Antibody mutations at the surface of a clostridial protein

The target is a predicted transcriptional regulator from Clostridia: MISYKPLFETMSAKGITSYALFKKGFPKATYYSIRKGNSVSTNTINQLCKILKCSVSDIIEYVEDEE

The starting binder is an antibody Fv: VH: EVQLVESGGGLVQPGGSLRLSCVASGLTISNYAMSWVRQAPGKGLEWVSAISGSGGSTYYSDSVKGRFTISRDSSMNTLYLQMDSLRVEDTAVYFCARMFDFFDDPYYDSDPDRDYWGQGTLVTVSS VL: QSVVTQPPSVSAAPGQKVTISCSGGSFNDDRYSVSWYQQLPGTAPKLLIYDYKYRASGIPDRFSGSKSGTSATLDITGLQTGDEADYYCGTLDYVLKTLVFGGGTKLTVL

A model of the two together, with the target as the first chain:
Amino acid sequence: MISYKPLFETMSAKGITSYALFKKGFPKATYYSIRKGNSVSTNTINQLCKILKCSVSDIIEYVEDEE
Amino acid sequence: EVQLVESGGGLVQPGGSLRLSCVASGLTISNYAMSWVRQAPGKGLEWVSAISGSGGSTYYSDSVKGRFTISRDSSMNTLYLQMDSLRVEDTAVYFCARMFDFFDDPYYDSDPDRDYWGQGTLVTVSS
Amino acid sequence: QSVVTQPPSVSAAPGQKVTISCSGGSFNDDRYSVSWYQQLPGTAPKLLIYDYKYRASGIPDRFSGSKSGTSATLDITGLQTGDEADYYCGTLDYVLKTLVFGGGTKLTVL
Repeated sequence: MISYKPLFETMSAKGITSYALFKKGFPKATYYSIRKGNSVSTNTINQLCKILKCSVSDIIEYVEDEE
Repeated sequence: EVQLVESGGGLVQPGGSLRLSCVASGLTISNYAMSWVRQAPGKGLEWVSAISGSGGSTYYSDSVKGRFTISRDSSMNTLYLQMDSLRVEDTAVYFCARMFDFFDDPYYDSDPDRDYWGQGTLVTVSS
Repeated sequence: QSVVTQPPSVSAAPGQKVTISCSGGSFNDDRYSVSWYQQLPGTAPKLLIYDYKYRASGIPDRFSGSKSGTSATLDITGLQTGDEADYYCGTLDYVLKTLVFGGGTKLTVL
């Protein structure tokens, strides 16, 4: 599965809150969808990389499914 | 699956101290903002304190600042509330909670958009 | 510290609609978030709605939330006797890192 754990670690390491994301135009609905583990478009990943000034590996990672 | 279990409540005299514990299972508390919320008998909810998942920043309501200390032990997966200089108005059921949209702390694994609450532990401050 | 006001009680018959208000906030910017909680007698609170309008996991769509500039509202349609509970709004201030609950609203069905 694709995990967003790197995103939250990157935000924490940079001291960037979800409130700061929203002020930079990131949609609240998309943020809550990410928190639930739902998939997003690559355009969303591009937007996060721009805002957070990071690479794709700082946003998402592949985790082997246990099922 | 997720369970939060509070303990440490009891009867104490004004000026006394208590430490509340909240043991979590099915949830790694250091990944989330955790909160204490209290409810005096027959009254409404009052937020008391929170600790962020990332960095361990602590926050307090004005009614408890300087008297209460929130902390956690990640190895024990346990949240604490140290309550000092207790007053009669601190009498309440104290709940441990993980609230989904709370304190803008992004450090967590993906989860359903729900909260988790313990059953509460009663603190009675009476002479 | 924000102070928000809820009506102390509301009532309606089964199948009808109620609206519970959370008034006195400034809800027109991203600084604030309002959540709604249901507390059945003798139980811990349960999240119904977060950030004004998003339903929590497992909450039926007969519960809905909305906001205006000074008020947030919870609507409950198709009332059931099991909806008899206390309802709280909780206002989160992302700048001050505080949470303030309204005084609660007791819903009586029938």

The site is mostly helical. The heavy chain reaches target Phe8, Met11, Ser12, Thr17 to Tyr19, Arg35 and Lys36, mainly through CDR-H3. The light chain covers target Tyr19, Lys28 and Ala29, and both chains meet at target Tyr32.

Binder residues are labelled heavy or light and numbered sequentially along each chain. All structures and binding outcomes here are computed rather than measured. Each candidate is made from, and compared with, the reference: the best design so far, initially the starting one.

1. Problem: In CDR-H3, heavy Tyr107 grazes target Phe8, and heavy Asp113 forms a salt bridge with target Lys36. What follows from mutating heavy Tyr107 to Met and Asp113 to Gln? Solution: Computed binding goes down sharply, and no reliable pose emerges. Neutral glutamine cannot form the salt bridge, but losing the aromatic ring may also matter.

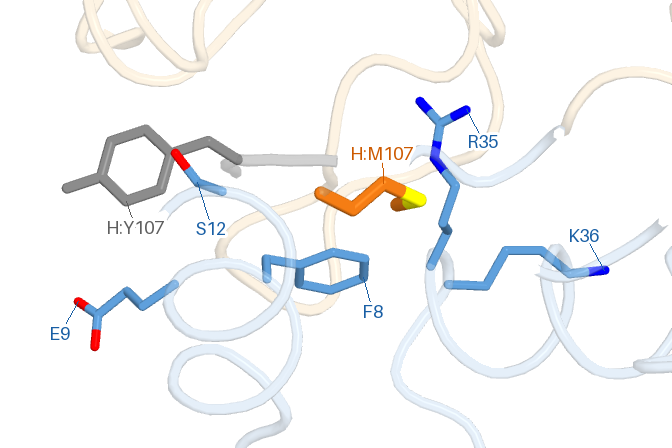
Heavy Tyr107 to Met is overlaid on the reference pose, with the old side chain gray, the new one orange, and target residues including Phe8, Glu9 and Ser12 blue. These views use one predicted model apiece and draw its polar contacts as dashes; the description keeps to bonds found in a majority of the models.

2. Problem: Heavy Ser54, in CDR-H2, hydrogen-bonds to target Ser12. What does heavy Ser54 to Pro do? Solution: The candidate is predicted to bind far worse, and its placement is uncertain. Proline restricts the backbone and lacks an amide hydrogen, so it may distort the loop.

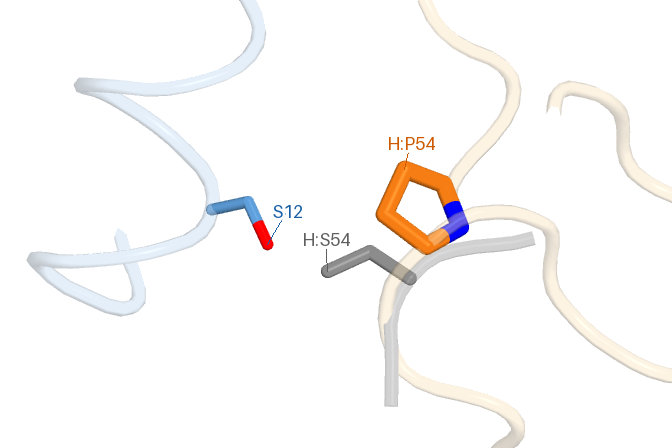
Heavy Ser54 to Pro is overlaid on the reference pose beside target Ser12.

3. Problem: In CDR-H3, heavy Asp104 hydrogen-bonds to target Thr17, Ser18 and the backbone of Ser18 and Tyr19, while heavy Pro106 rests against target Phe8 and Met11. How do heavy Asp104 to Pro and Pro106 to Ala fare together? Solution: The pair is predicted to be harmful. The new contacts are unclear; proline's inability to replace those hydrogen bonds may contribute, though neither mutation is isolated.

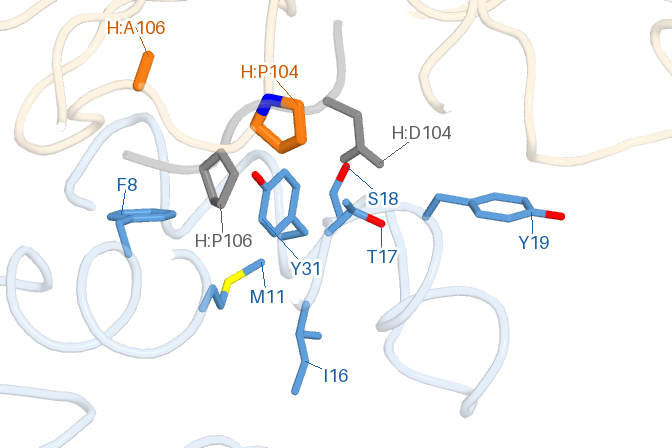
Heavy Asp104 to Pro and Pro106 to Ala appear with target Phe8, Met11 and Thr17 to Tyr19.

4. Problem: Light Tyr54, in CDR-L2, lies against target Ala29 and Tyr32. What happens with light Tyr54 to Ser? Solution: This is expected to be a much weaker binder, with no dependable pose. Serine is probably too small to cover the helix as the ring does.

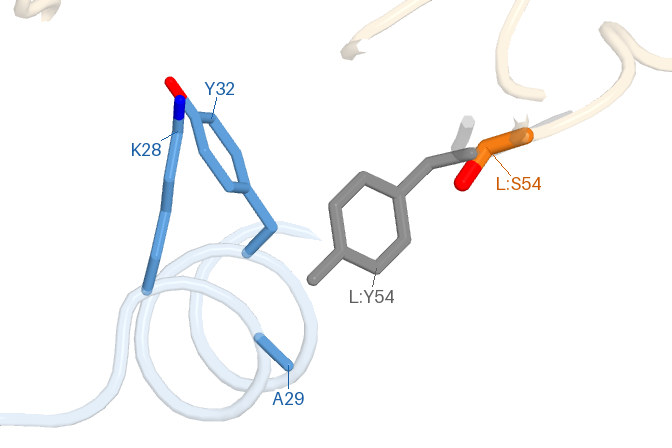
Light Tyr54 to Ser is shown with target Lys28, Ala29 and Tyr32.

5. Problem: Heavy Asp104 makes hydrogen bonds along target Thr17 to Tyr19. What is the effect of heavy Asp104 to Asn? Solution: Computed binding goes down, leaving the contacts uncertain. Asparagine is similar in size but neutral, and the backbone amides at this helix start may prefer a charged acceptor.

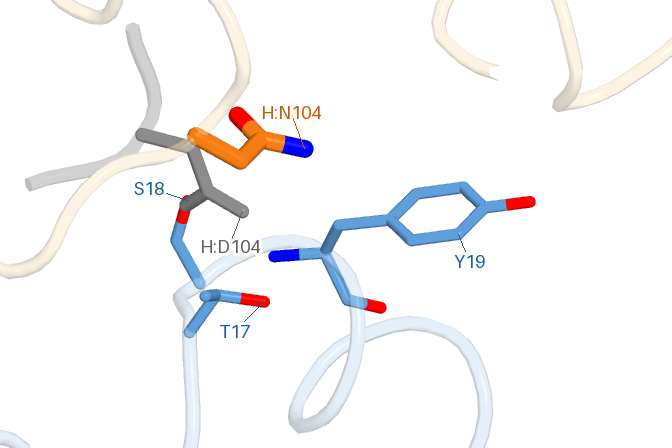
Heavy Asp104 to Asn appears beside target Thr17, Ser18 and Tyr19.

6. Problem: Light Tyr50, a framework residue, presses against target Tyr32. How does light Tyr50 to Val fare? Solution: It is predicted to bind far more weakly and cannot be placed reliably. Short, branched valine probably cannot reach the target ring, despite being hydrophobic.

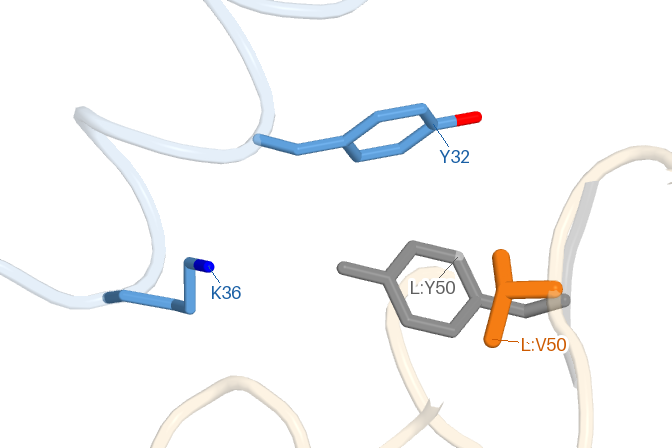
Light Tyr50 to Val is overlaid on the reference pose near target Tyr32 and Lys36.

7. Problem: Heavy Ser54 shares a hydrogen bond with target Ser12. What does heavy Ser54 to Arg do? Solution: The mutation is predicted to be harmless, with no real gain, so the reference stays. Arginine touches target Ser12 without the hydrogen bond. Heavy Phe100 and Asp111 lose their backbone hydrogen bonds to target Arg35, and heavy Asp104 loses its packing against target Tyr19. The serine's bond thus seems dispensable, which points to backbone restriction as proline's problem.

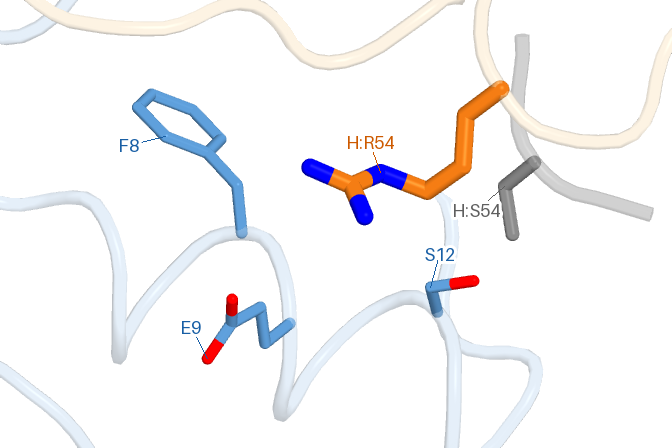
Heavy Ser54 to Arg is shown with target Phe8, Glu9 and Ser12.

8. Problem: Heavy Asp113 pairs with target Lys36. What follows from heavy Asp113 to Glu? Solution: The candidate is predicted to bind worse, and its pose is unresolved. Since the charge is unchanged, the extra carbon may spoil the salt bridge's geometry or the loop's shape.

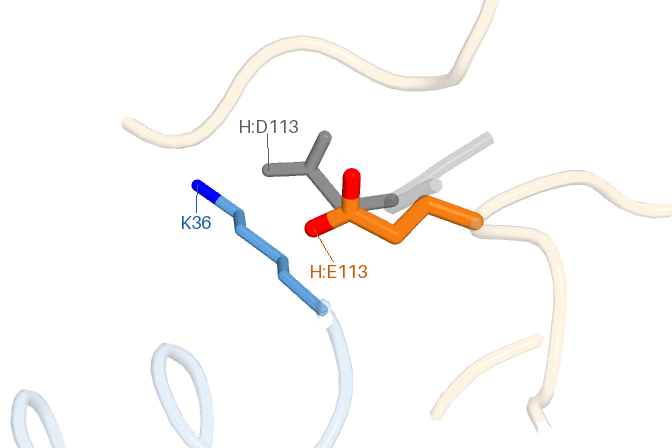
Heavy Asp113 to Glu appears beside target Lys36.

9. Problem: Heavy Pro106 contacts target Phe8 and Met11, and heavy Asp113 contacts target Lys36. What happens with heavy Pro106 to Ser plus Asp113 to Glu? Solution: Computed binding goes down steeply, with no trustworthy pose. The drop exceeds that for glutamate alone, suggesting an added cost from serine here, perhaps from placing a hydroxyl beside a nonpolar patch.

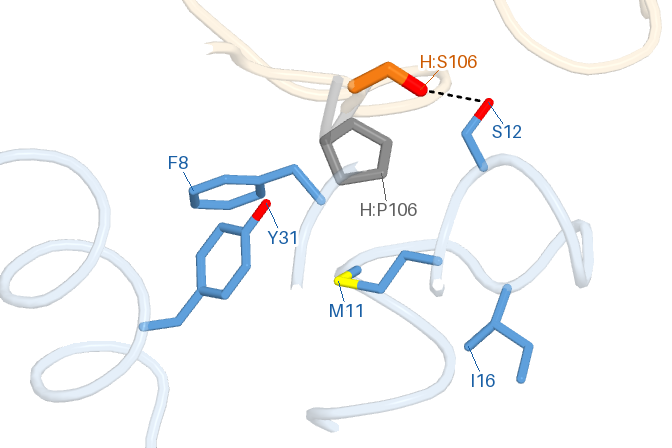
Heavy Pro106 to Ser is shown with target Phe8, Met11 and Ser12.

10. Problem: Heavy Tyr108, in CDR-H3, only brushes target Phe8. How does heavy Tyr108 to Glu fare? Solution: It is expected to be a weaker binder, of uncertain placement. So faint an original contact does not explain the loss.

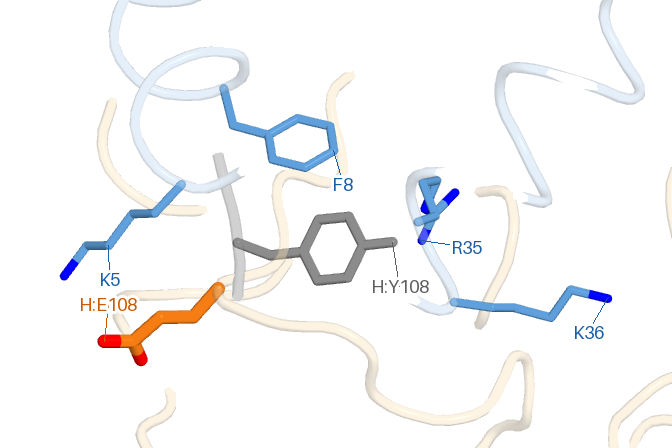
Heavy Tyr108 to Glu is overlaid on the reference pose near target Lys5, Phe8 and Arg35.

11. Problem: Light Asp30, in CDR-L1, lies against target Lys28 in a salt bridge. What does light Asp30 to Gly do? Solution: The mutation is predicted to be harmful. The new contacts are unknown, but removing the charge or loosening the loop could be responsible.

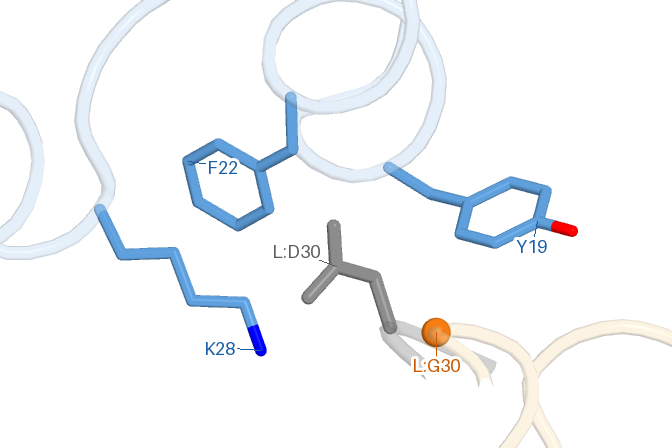
Light Asp30 to Gly appears with target Tyr19, Phe22 and Lys28.

12. Problem: Heavy Ser54 hydrogen-bonds to target Ser12, and heavy Asp104 to target Thr17 through Tyr19. What follows from heavy Ser54 to Asp with Asp104 to Asn? Solution: The candidate is predicted to bind more weakly and has no settled pose. Asparagine alone gives a similar loss, so there is no clear case against aspartate at heavy position 54.

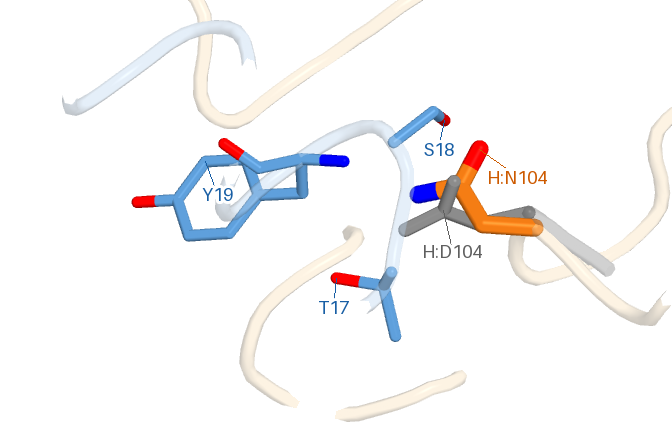
Heavy Asp104 to Asn is shown beside target Thr17, Ser18 and Tyr19.

13. Problem: Heavy Tyr107 skims target Phe8, while heavy Asp113 pairs with target Lys36. How do heavy Tyr107 to Glu and Asp113 to Glu fare? Solution: They are predicted to be very harmful, and the pose is unreliable. This is worse than heavy Asp113 to Glu alone, possibly because a charged group suits target Phe8 less than a ring does.

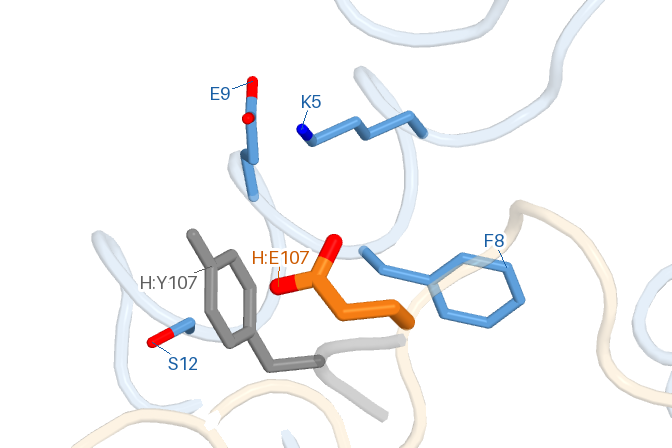
Heavy Tyr107 to Glu is overlaid on the reference pose near target Phe8, Glu9 and Ser12.

14. Problem: Heavy Asp101, in CDR-H3, touches and hydrogen-bonds to target Tyr32. What happens with heavy Asp101 to Asn? Solution: Computed binding is about unchanged, and the starting design remains the reference. Asparagine keeps both interactions, suggesting that the charge is unnecessary. Elsewhere, heavy Phe100 loses its backbone hydrogen bond to target Arg35, and heavy Asp104 loses its bond to target Thr17 and its packing against target Tyr19.

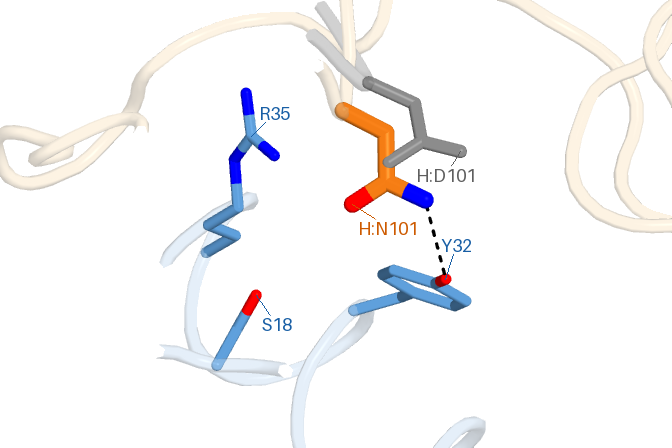
Heavy Asp101 to Asn appears with target Ser18, Tyr32 and Arg35.

15. Problem: In CDR-H3, heavy Pro106 rests on target Phe8 and Met11, and heavy Ser110 grazes target Arg35, Lys36 and Gly37. What do heavy Pro106 to Gly and Ser110 to Asn do? Solution: The candidate is predicted to bind better and becomes the reference. Glycine only brushes target Phe8, while asparagine keeps serine's faint contacts and adds one with target Met1. Heavy Tyr107 now settles against target Phe8. Heavy Asp104 loses its bond to target Thr17 and its packing against target Tyr19, and light Asp30 no longer presses against target Lys28. A more flexible loop may let the tyrosine approach, but neither mutation can be credited alone.

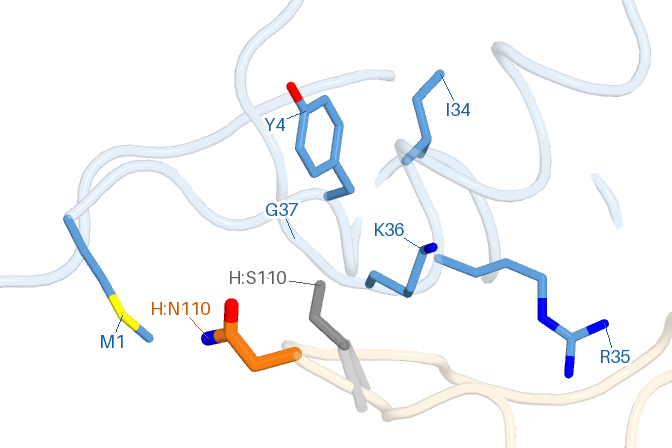
Heavy Ser110 to Asn is shown with target Met1, Arg35, Lys36 and Gly37.

16. Problem: Heavy Asp101 still touches and hydrogen-bonds to target Tyr32. What follows from heavy Asp101 to Met? Solution: This candidate is predicted to bind more tightly and becomes the reference. Methionine lies against target Tyr32 without the hydrogen bond, and heavy Phe100 joins it there. Heavy Asp105 takes over the hydrogen bonds to target Ser18 from heavy Asp104, which also loses its packing against target Thr17. Since asparagine at heavy position 101 made little difference in the earlier reference, the gain probably reflects nonpolar contact and loop rearrangement more than charge removal.

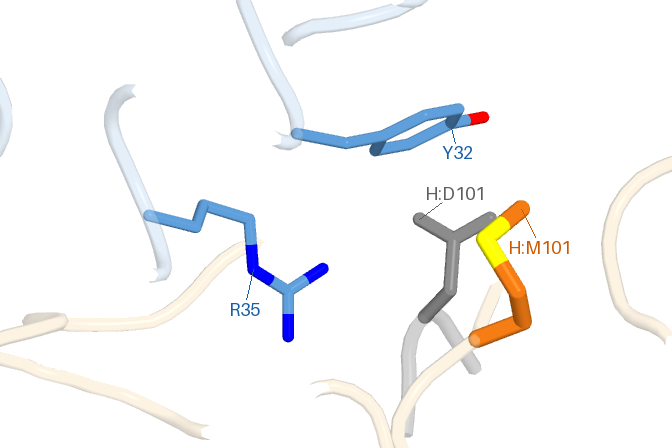
Heavy Asp101 to Met appears beside target Tyr32 and Arg35.

The best design carries heavy Asp101 to Met, Pro106 to Gly and Ser110 to Asn, and is expected to be a far stronger binder than the starting design: VH: EVQLVESGGGLVQPGGSLRLSCVASGLTISNYAMSWVRQAPGKGLEWVSAISGSGGSTYYSDSVKGRFTISRDSSMNTLYLQMDSLRVEDTAVYFCARMFMFFDDGYYDNDPDRDYWGQGTLVTVSS VL: QSVVTQPPSVSAAPGQKVTISCSGGSFNDDRYSVSWYQQLPGTAPKLLIYDYKYRASGIPDRFSGSKSGTSATLDITGLQTGDEADYYCGTLDYVLKTLVFGGGTKLTVL

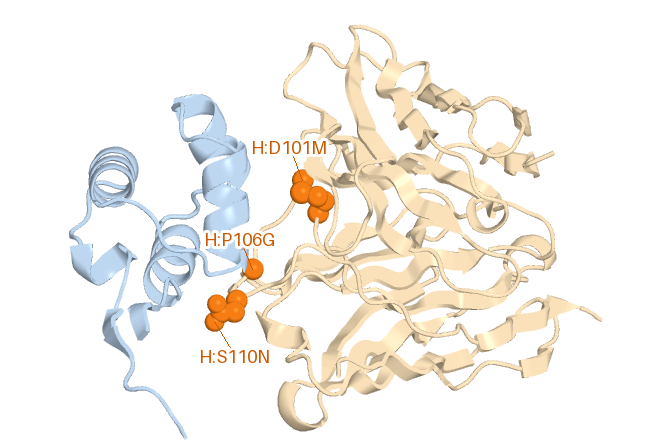
The final complex shows the target in pale blue and the binder in pale orange, with the mutated side chains as orange spheres.

In this confidently modelled complex, target Tyr32 is central. The predictions favor surrounding it with aromatic and nonpolar side chains: light Tyr50 and Tyr54, and heavy Phe100 and Met101. Further rings cover target Phe8 (heavy Tyr107 and Tyr108) and target Tyr19 (light Tyr94). Within CDR-H3, heavy Gly106 and Asn110 are favored as a pair.

The predictions also favor short acidic side chains opposite the target's basic ones. Heavy Asp113 pairs with target Lys36, heavy Asp111 with target Arg35, and light Asp51 with target Lys28, although only the first is tested by mutation. Heavy Asp105 supplies hydrogen bonds to target Ser18 and Tyr31. Heavy Asp104 and light Asp30 are preferred to their replacements in the starting design, but their roles shift: the former recedes, and the latter ends up against target Tyr19.

The predictions argue against shrinking light Tyr50 or Tyr54, lengthening heavy Asp113, or placing glutamate at heavy position 108 and probably 107. Heavy position 54 accepts serine or arginine, but proline is best avoided there.